# Swapping side chains on a nanobody against a bacterial sulfurtransferase

The target is a bacterial rhodanese-related sulfurtransferase.

Target sequence: MVGSAIGRLEVWYAAECNGEWEHTYGIVIETLDNPGWRLRVDLAETTLRDVAFTAVNRETSPQDWIDCRVKDGSFQGCGGAGNLEEIITIFLGWAESYRGK

Starting nanobody, numbered sequentially along the chain: QVQLQESGGGLVQAGGSLRLSCAASGSFDPLDPMGWYRQAPGKEREQVAGIRLRTFTDYADSVKGRFTISRDNDTVYLQMNSLKPEDTAVYYCAARDIFRKLRDGGLDYWGQGTQVTVSS

Co-folded model of the target and the binder:
């Protein structure tokens, strides 16, 4: 598949769109006041709903940090201003391990 | 809605110690920045200590080496050692929602304050 994190995310999203899921659920990428990024991916009615995710936490500096977990029915990946691609890659590494296998 | 409750204030002799606690409830997130502020009579409120994420702390110069901020999930602490009369003030816990911008209704959240009095 496409090697870029954004391209891989597009593939995952498109595969979850079934005429119903995308009307209720979805993906949000937003910036944080701290500053930083959050990727939120709704997991309800996906194959990931009940799949365990081992939280990932790293605090290298105020500008370089990661906190990814599953919480309240969603994947919630947060990180510093330069960490968006890493957050997406962490989600995809988990999600792709369970897709189609 | 985030609600903050301070505890641990009181009267203590110079050289003594106190530990303040601030419990957050409601929609609080452990990633939210939190801090301690103080206001002495006739003075402006000043930041005493702040914590971002789990480990990034900062302190006012007047308290460095004597005060330590820490957090445990929904609770933030201020350990105050070697207290001086000039530390006498109302101490406030504050937090900010990391996920909400000011223009979208984001606000700083404040506790009611707890009095710390250091006697000579």
């Amino acid at each position: 598949m496409v090697g870029s994190a954004i391209g891989r995310l597009e593939v995952w999203y498109a595969a979850e769109c079934n005429g119903e899921w995308e009307h209720t659920y979805g993906i949000v990428i937003e910036t944080l006041d701290n500053p930083g990024w959050r990727l939120r991916v709704d997991l309800a009615e996906t194959t990931l709903r009940d799949v365990a995710f081992t939280a990932v936490n790293r605090e290298t500096s105020p500008q370089d940090w990661i906190d990814c977990r599953v919480k309240d029915g969603s994947f919630q990946g947060c990180g510093g201003a330069g960490n968006l691609e890493e957050i997406i890659t962490i989600f995809l590494g988990w999600a792709e391990s369970y897709r189609g296998k | 809605q985030v609600q903050l409750q301070e505890s641990g204030g009181g009267l203590v002799q110079a050289g003594g110690s106190l530990r303040l606690s601030c419990a957050a409830s409601g929609s609080f997130d452990p990633l939210d920045p939190m801090g301690w502020y103080r206001q002495a009579p006739g003075k402006e409120r000043e930041q005493v200590a702040g914590i971002r994420l789990r480990t990034f702390t900062d302190y006012a110069d007047s308290v460095k080496g004597r005060f330590t901020i820490s957090r445990d999930n929904d609770t933030v602490y201020l350990q105050m050692n070697s207290l001086k009369p000039e530390d006498t003030a109302v101490y406030y816990c504050a937090a900010r929602d990391i996920f909400r911008k000011l223009r979208d209704g984001g606000l700083d959240y404040w506790g009611q304050g707890t009095q710390v009095t250091v006697s000579s």

Every structure and binding effect described here comes from computation, not measurement.

## L53F

L53, in the binder's CDR2 loop, rests against the target's E59 and W65. The first mutant puts phenylalanine there.

In terms of predicted binding, L53F is a step backward from the parent sequence, meaning the best design so far, and it is dropped. No reliable bound pose emerges, so we can only guess that the ring is too bulky for this spot.

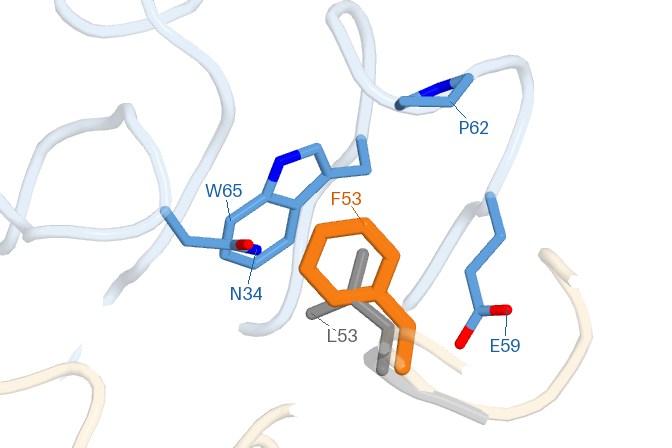
L53F near target residues N34, E59, P62 and W65, with the old side chain in gray, the new one in orange and the target's residues in blue. Here and below, any dashes link polar atoms that lie close in one sampled model; only those that persist from model to model count as bonds in the text.

## R96H

In CDR3, the binder's R96 forms a salt bridge with target D33. Consider a swap to histidine. Relative to the parent sequence, predicted affinity is neither raised nor lowered, and R96 stays.

H96 makes a hydrogen bond to the same aspartate, which suggests that a polar partner can serve here without a full salt bridge.

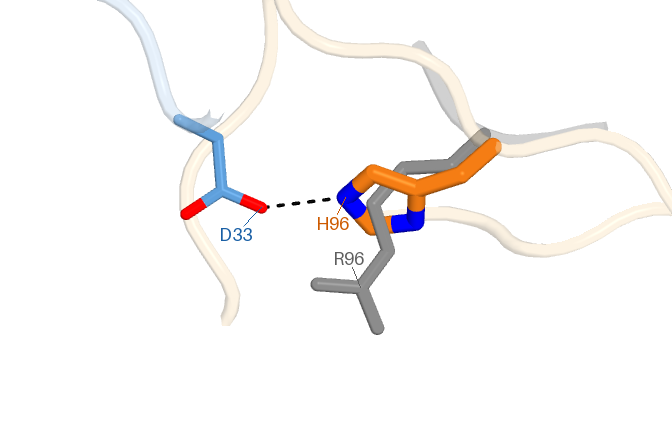
R96H beside target D33.

## L31M

The binder's L31, in CDR1, lies against target D67 and C78. This mutant trades it for methionine.

Our calculations indicate that L31M disfavors complex formation, so leucine remains. The mutant cannot be placed on the target with confidence. One possibility is that a longer, more flexible chain fits less snugly than branched leucine.

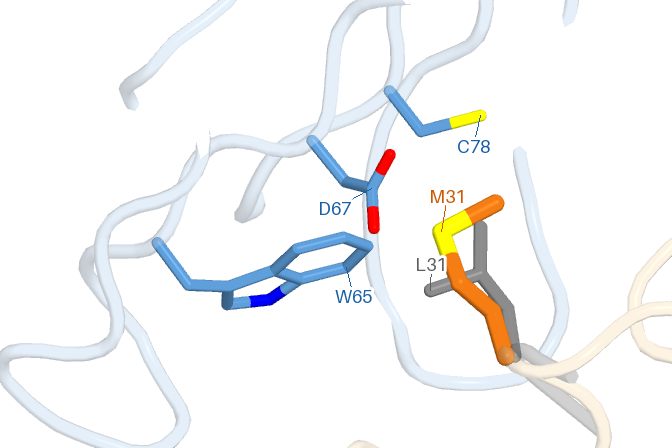
L31M with target W65, D67 and C78.

## R52F

R52, in the binder's CDR2, only grazes target N34 and P62. Here it becomes phenylalanine.

According to the prediction, R52F makes the binder better at holding the target, and it joins the parent sequence.

The ring packs against target N34 and W65. Nearby, binder P33 gains contact with target N34 and binder F56 with target T60. Binder R54 loses its salt bridge to target D67 but also escapes the like charge of target R69. The likely benefit is that a flat, nonpolar ring suits the surface around the tryptophan better than a loosely engaged charge does.

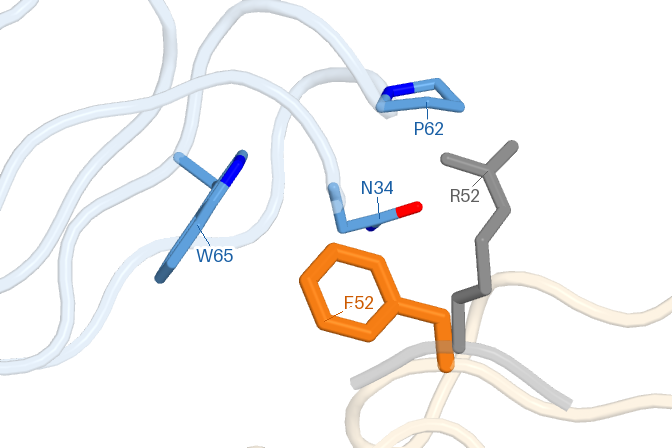
R52F with target N34, P62 and W65.

## P33G, F56Y, D97N and F99L

These swaps span all three binding loops. In the parent sequence, P33 touches target N34, and F56 lies along the target from E59 to P62. Binder D97 brushes target D33, and binder F99 sits against target L32, R38 and C78.

With the parent sequence as the baseline, the combination lowers predicted affinity and is discarded.

G33 and N97 make no lasting contact, Y56 keeps only target S61 and P62, and L99 meets target E30 and R38. CDR1 rearranges its contacts, gaining some while L31 loses its packing. Thinner nonpolar contact may explain the loss, but no single swap can be blamed.

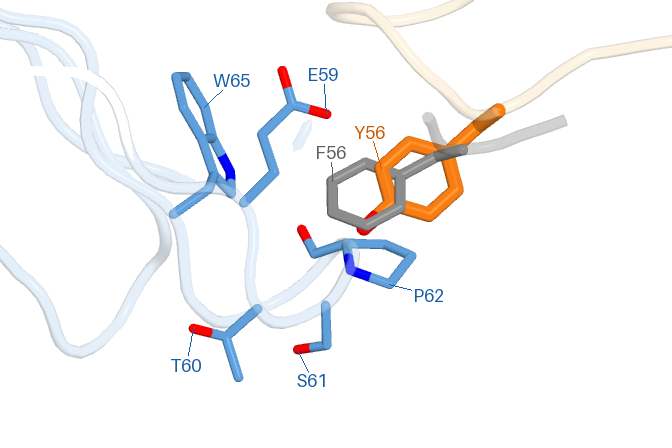
F56Y with target E59, T60, S61, P62 and W65.

## I98P

The binder's I98, in CDR3, packs against target L32 and N34 while its backbone hydrogen-bonds to that of target D33. This mutant substitutes proline.

In terms of modelled binding, I98P is a large step backward, and the parent sequence is unchanged.

The backbone bond survives, but the side-chain packing disappears. Binder P33 also loses target N34, and binder D29 loses its salt bridge to target K71. In these surroundings, proline seems to give up contacts with nothing to replace them.

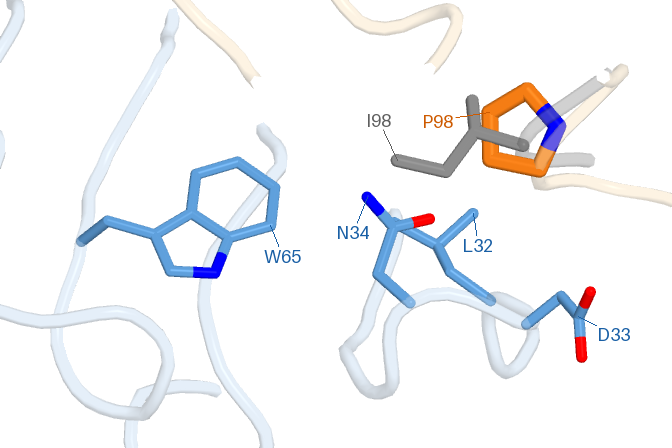
I98P with target L32, D33, N34 and W65.

## I98R

Consider arginine in place of the same isoleucine, next to target L32, D33 and N34. Relative to the parent sequence, computed affinity is lowered, so the swap is not kept.

R98 retains the backbone bond and the contact with target N34, but not with target L32. The salt bridge from binder D29 to target K71 goes, as does the backbone hydrogen bond between binder R54 and target E59. Again, uncompensated losses are the probable cause.

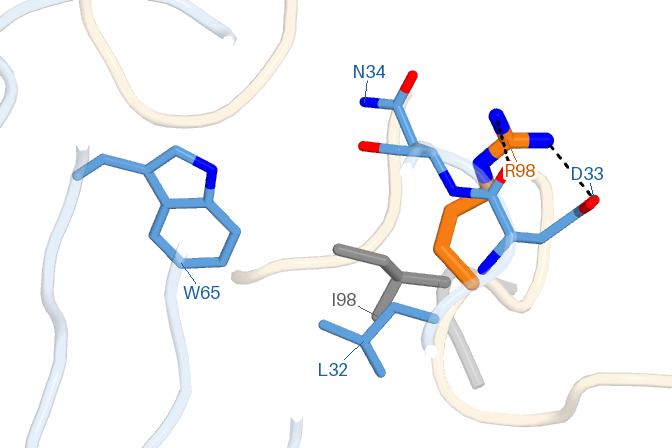
I98R with target L32, D33, N34 and W65.

## P30I, R54T, I98P and L102R

In CDR1, binder P30 skims target K71, and in CDR2, R54 has a backbone hydrogen bond with target E59. In CDR3, I98 sits on target L32 to N34, while binder L102 has no stable partner.

Our calculations indicate that these swaps together favor complex formation. All four enter the parent sequence.

T54 keeps the backbone bond and adds a hydrogen bond to target E59, a natural job for a hydroxyl group. R102 gains a backbone hydrogen bond with target D33. P98 holds its own bond to that residue and this time packs against target L32, while I30 only grazes target C78. Elsewhere, binder D29 switches from target K71 to R38, binder F52 and F99 reach target P62 and E30 respectively, and binder L31 loses its packing.

The new hydrogen bonds plausibly help, though the credit cannot be divided. A proline that is very costly alone can evidently belong to a favorable combination.

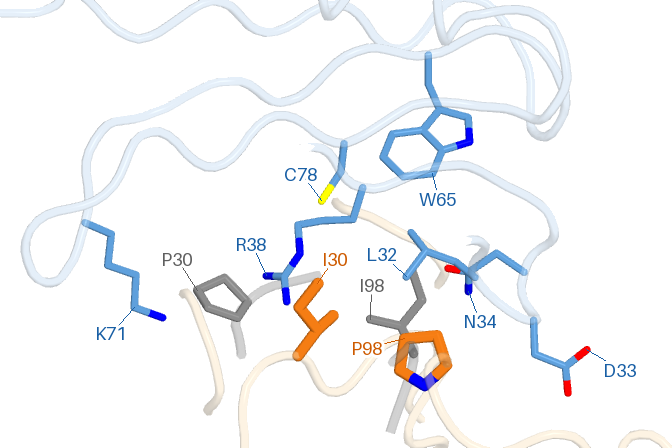
I98P and P30I with target L32, D33, N34, R38, W65, K71 and C78.

## R100I

R100, in the binder's CDR3, has only a glancing contact with target D33. This mutant makes it isoleucine.

According to the prediction, R100I leaves the binder no better or worse at holding the target, and arginine stays. I100 is just as peripheral, although binder P98 picks up target N34. A side chain this far from the surface probably contributes little.

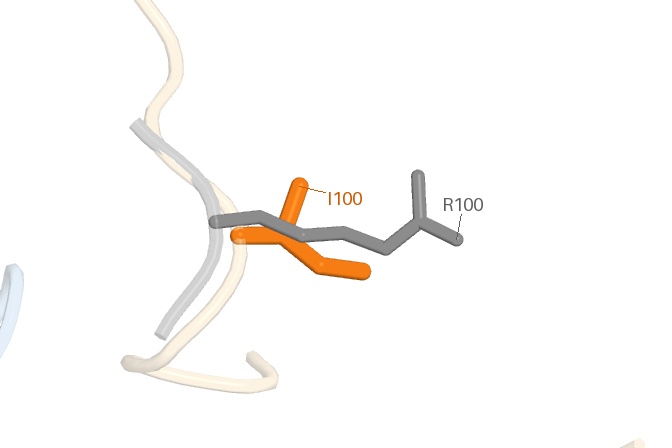
R100I, with no target residue close enough to be drawn.

## F52P, L53T, R100K and K101S

Binder F52 covers target N34, P62 and W65, and its neighbor L53 touches target E59 and W65. In CDR3, R100 brushes target D33, while binder K101 packs against that aspartate and hydrogen-bonds to target T31.

With the parent sequence as the baseline, this set sharply lowers predicted affinity and is dropped.

There is no trustworthy pose to inspect. Removing two sizable nonpolar side chains from the target's W65 is a reasonable suspect, but the CDR3 swaps may contribute too.

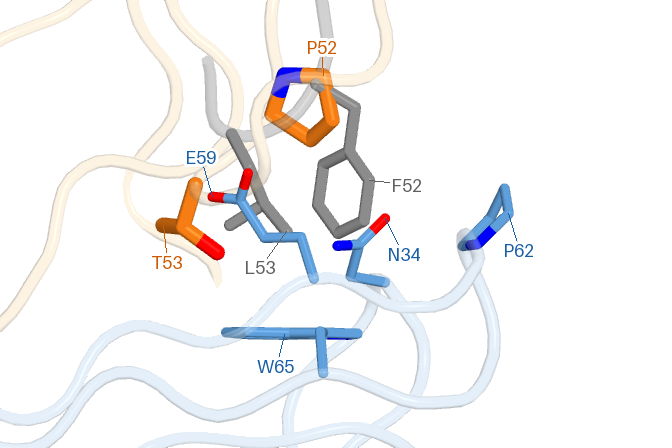
F52P and L53T with target N34, E59, P62 and W65.

## I30V, T54I, K101R and R102Y

Binder I30 lightly touches target C78. The other three residues make hydrogen bonds: T54 with target E59, K101 with target T31, and R102 a backbone bond with target D33.

In terms of predicted binding, this mutant is a major step backward, so none of its swaps is kept.

I54 has no hydroxyl and retains only the backbone bond. R101 scarcely reaches target T31, and V30 and Y102 have no persistent contacts. The combined loss of hydrogen bonds is the likeliest explanation.

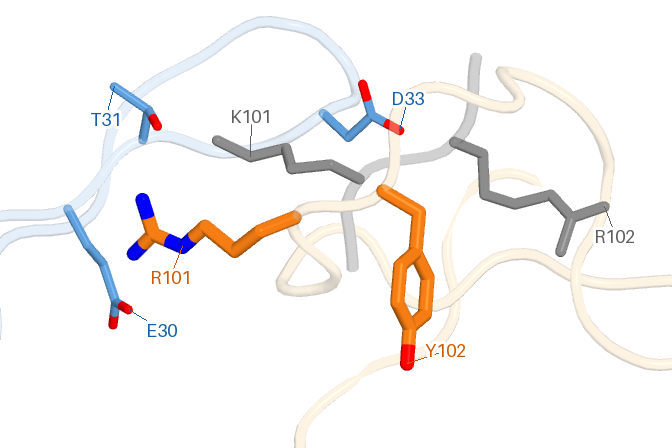
K101R and R102Y with target E30, T31 and D33.

## P98V

Binder P98 rests on target L32 and shares a backbone hydrogen bond with target D33. Consider valine here. Relative to the parent sequence, expected affinity is lowered, and proline stays.

V98 keeps both contacts and even adds target N34, but binder R102 loses its bond to target D33. Position 98 may matter as much for how it sets up the loop as for what it touches.

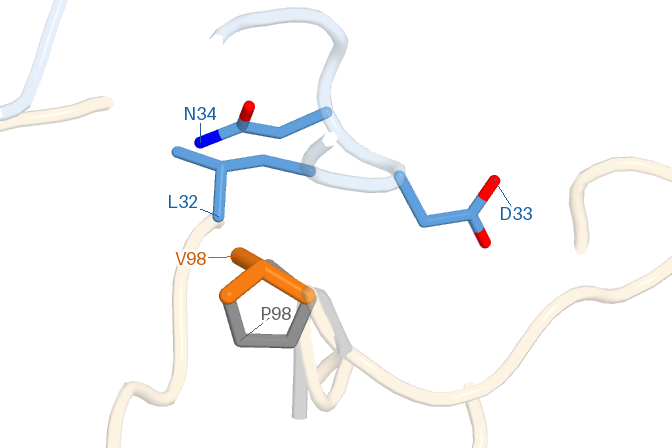
P98V with target L32, D33 and N34.

## D32Y

The binder's D32, in CDR1, makes marginal contact with target N34. This mutant replaces it with tyrosine.

Our calculations indicate that D32Y favors complex formation, and it is carried forward.

Y32 itself has no steady contact with the target. Its neighbor L31, however, gains a backbone hydrogen bond with target N34 and packs against target W65 and C78. Meanwhile, binder D29, P98 and F99 let go of target R38, L32 and E30, respectively. The benefit appears to be indirect, perhaps through a loop shape that seats L31 better.

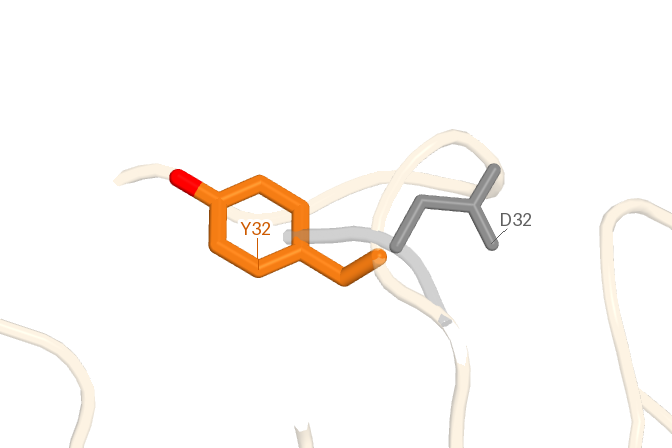
D32Y, with no target residue near enough to be drawn.

## L31V, L53I, F56Y and D97Y

Binder L31 now engages target N34, W65 and C78. Binder L53 touches target E59 and W65, binder F56 spans target E59 to P62, and binder D97 skims target D33.

According to the prediction, these swaps make the binder much worse at holding the target, and they are set aside.

The shorter V31 loses its hold. I53 and Y56 each add a backbone hydrogen bond with target E59, though Y56 loses target T60, and Y97 remains marginal. Detaching position 31 may outweigh the added bonds, but this mutant does not isolate it.

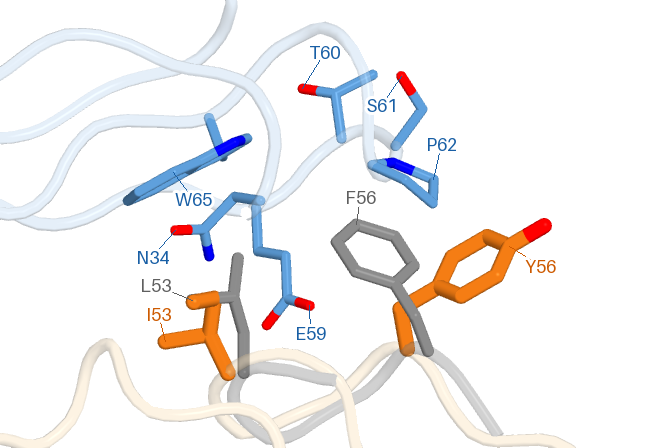
F56Y and L53I with target N34, E59, T60, S61, P62 and W65.

## F52L

This mutant puts leucine in place of binder F52, whose ring lies against target N34, P62 and W65.

With the parent sequence as the baseline, F52L lowers computed affinity and is not adopted. L52 merely brushes target E59 and P62, and binder K101 stops packing against target D33. Being nonpolar seems insufficient here without the ring's reach and flat face.

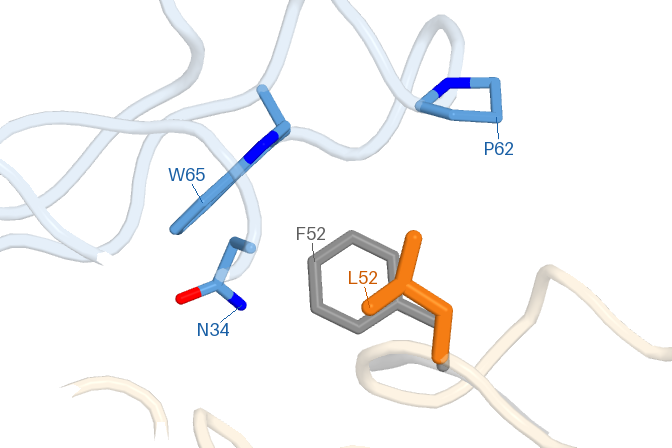
F52L with target N34, P62 and W65.

## F52R

Here the same ring on target N34, P62 and W65 reverts to the original arginine.

In terms of predicted binding, F52R is a step backward from the parent sequence, so phenylalanine stays. R52 packs only against target P62, and binder K101 again loses target D33. This supports the inference that the ring's value lies in covering target N34 and W65.

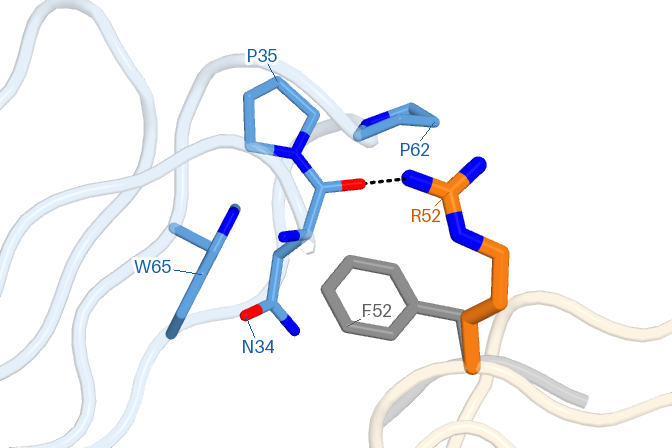
F52R with target N34, P35, P62 and W65.

## The best design: P30I, D32Y, R52F, R54T, I98P and L102R

With these swaps, the nanobody is predicted to bind far better than the starting design, and its interface is modelled with confidence.

Final sequence: QVQLQESGGGLVQAGGSLRLSCAASGSFDILYPMGWYRQAPGKEREQVAGIFLTTFTDYADSVKGRFTISRDNDTVYLQMNSLKPEDTAVYYCAARDPFRKRRDGGLDYWGQGTQVTVSS

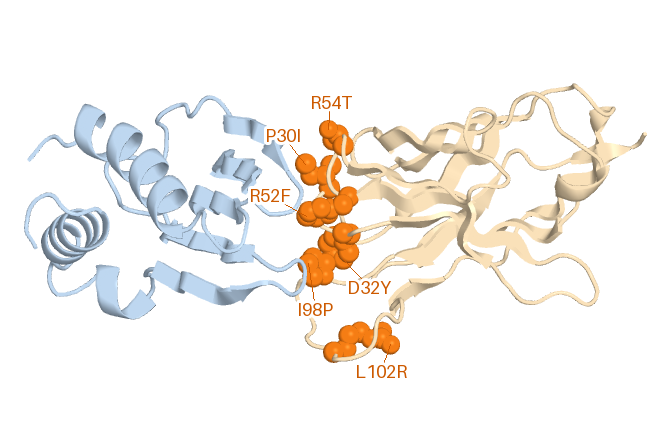
The whole final complex, with the target in pale blue, the binder in pale orange and the side chains that differ from the start as orange spheres.

## What this target wants from a binder

The predictions favor a well-fitted nonpolar cluster around the target's W65, with phenylalanine at binder position 52 and leucines at 31 and 53. Tyrosine at binder position 32 appears to support it indirectly. Binder F56 extends the packing along target E59 to P62, and binder F99 covers target L32 and R38.

The favored design also gives two acidic target residues polar partners. Target E59 hydrogen-bonds with binder T54 and T55. Target D33 pairs with the backbone at binder position 98 and with binder R96, where histidine does about as well. Binder K101 lies against the same aspartate and bonds to the backbone of target T31.

The predictions argue against leucine or arginine at binder position 52, phenylalanine at 53, methionine at 31, and combinations that strip away hydrogen bonds. Position 98 is best chosen together with its surroundings: isoleucine is preferred to proline in the original loop, yet proline beats valine once P30I, R54T and L102R are present.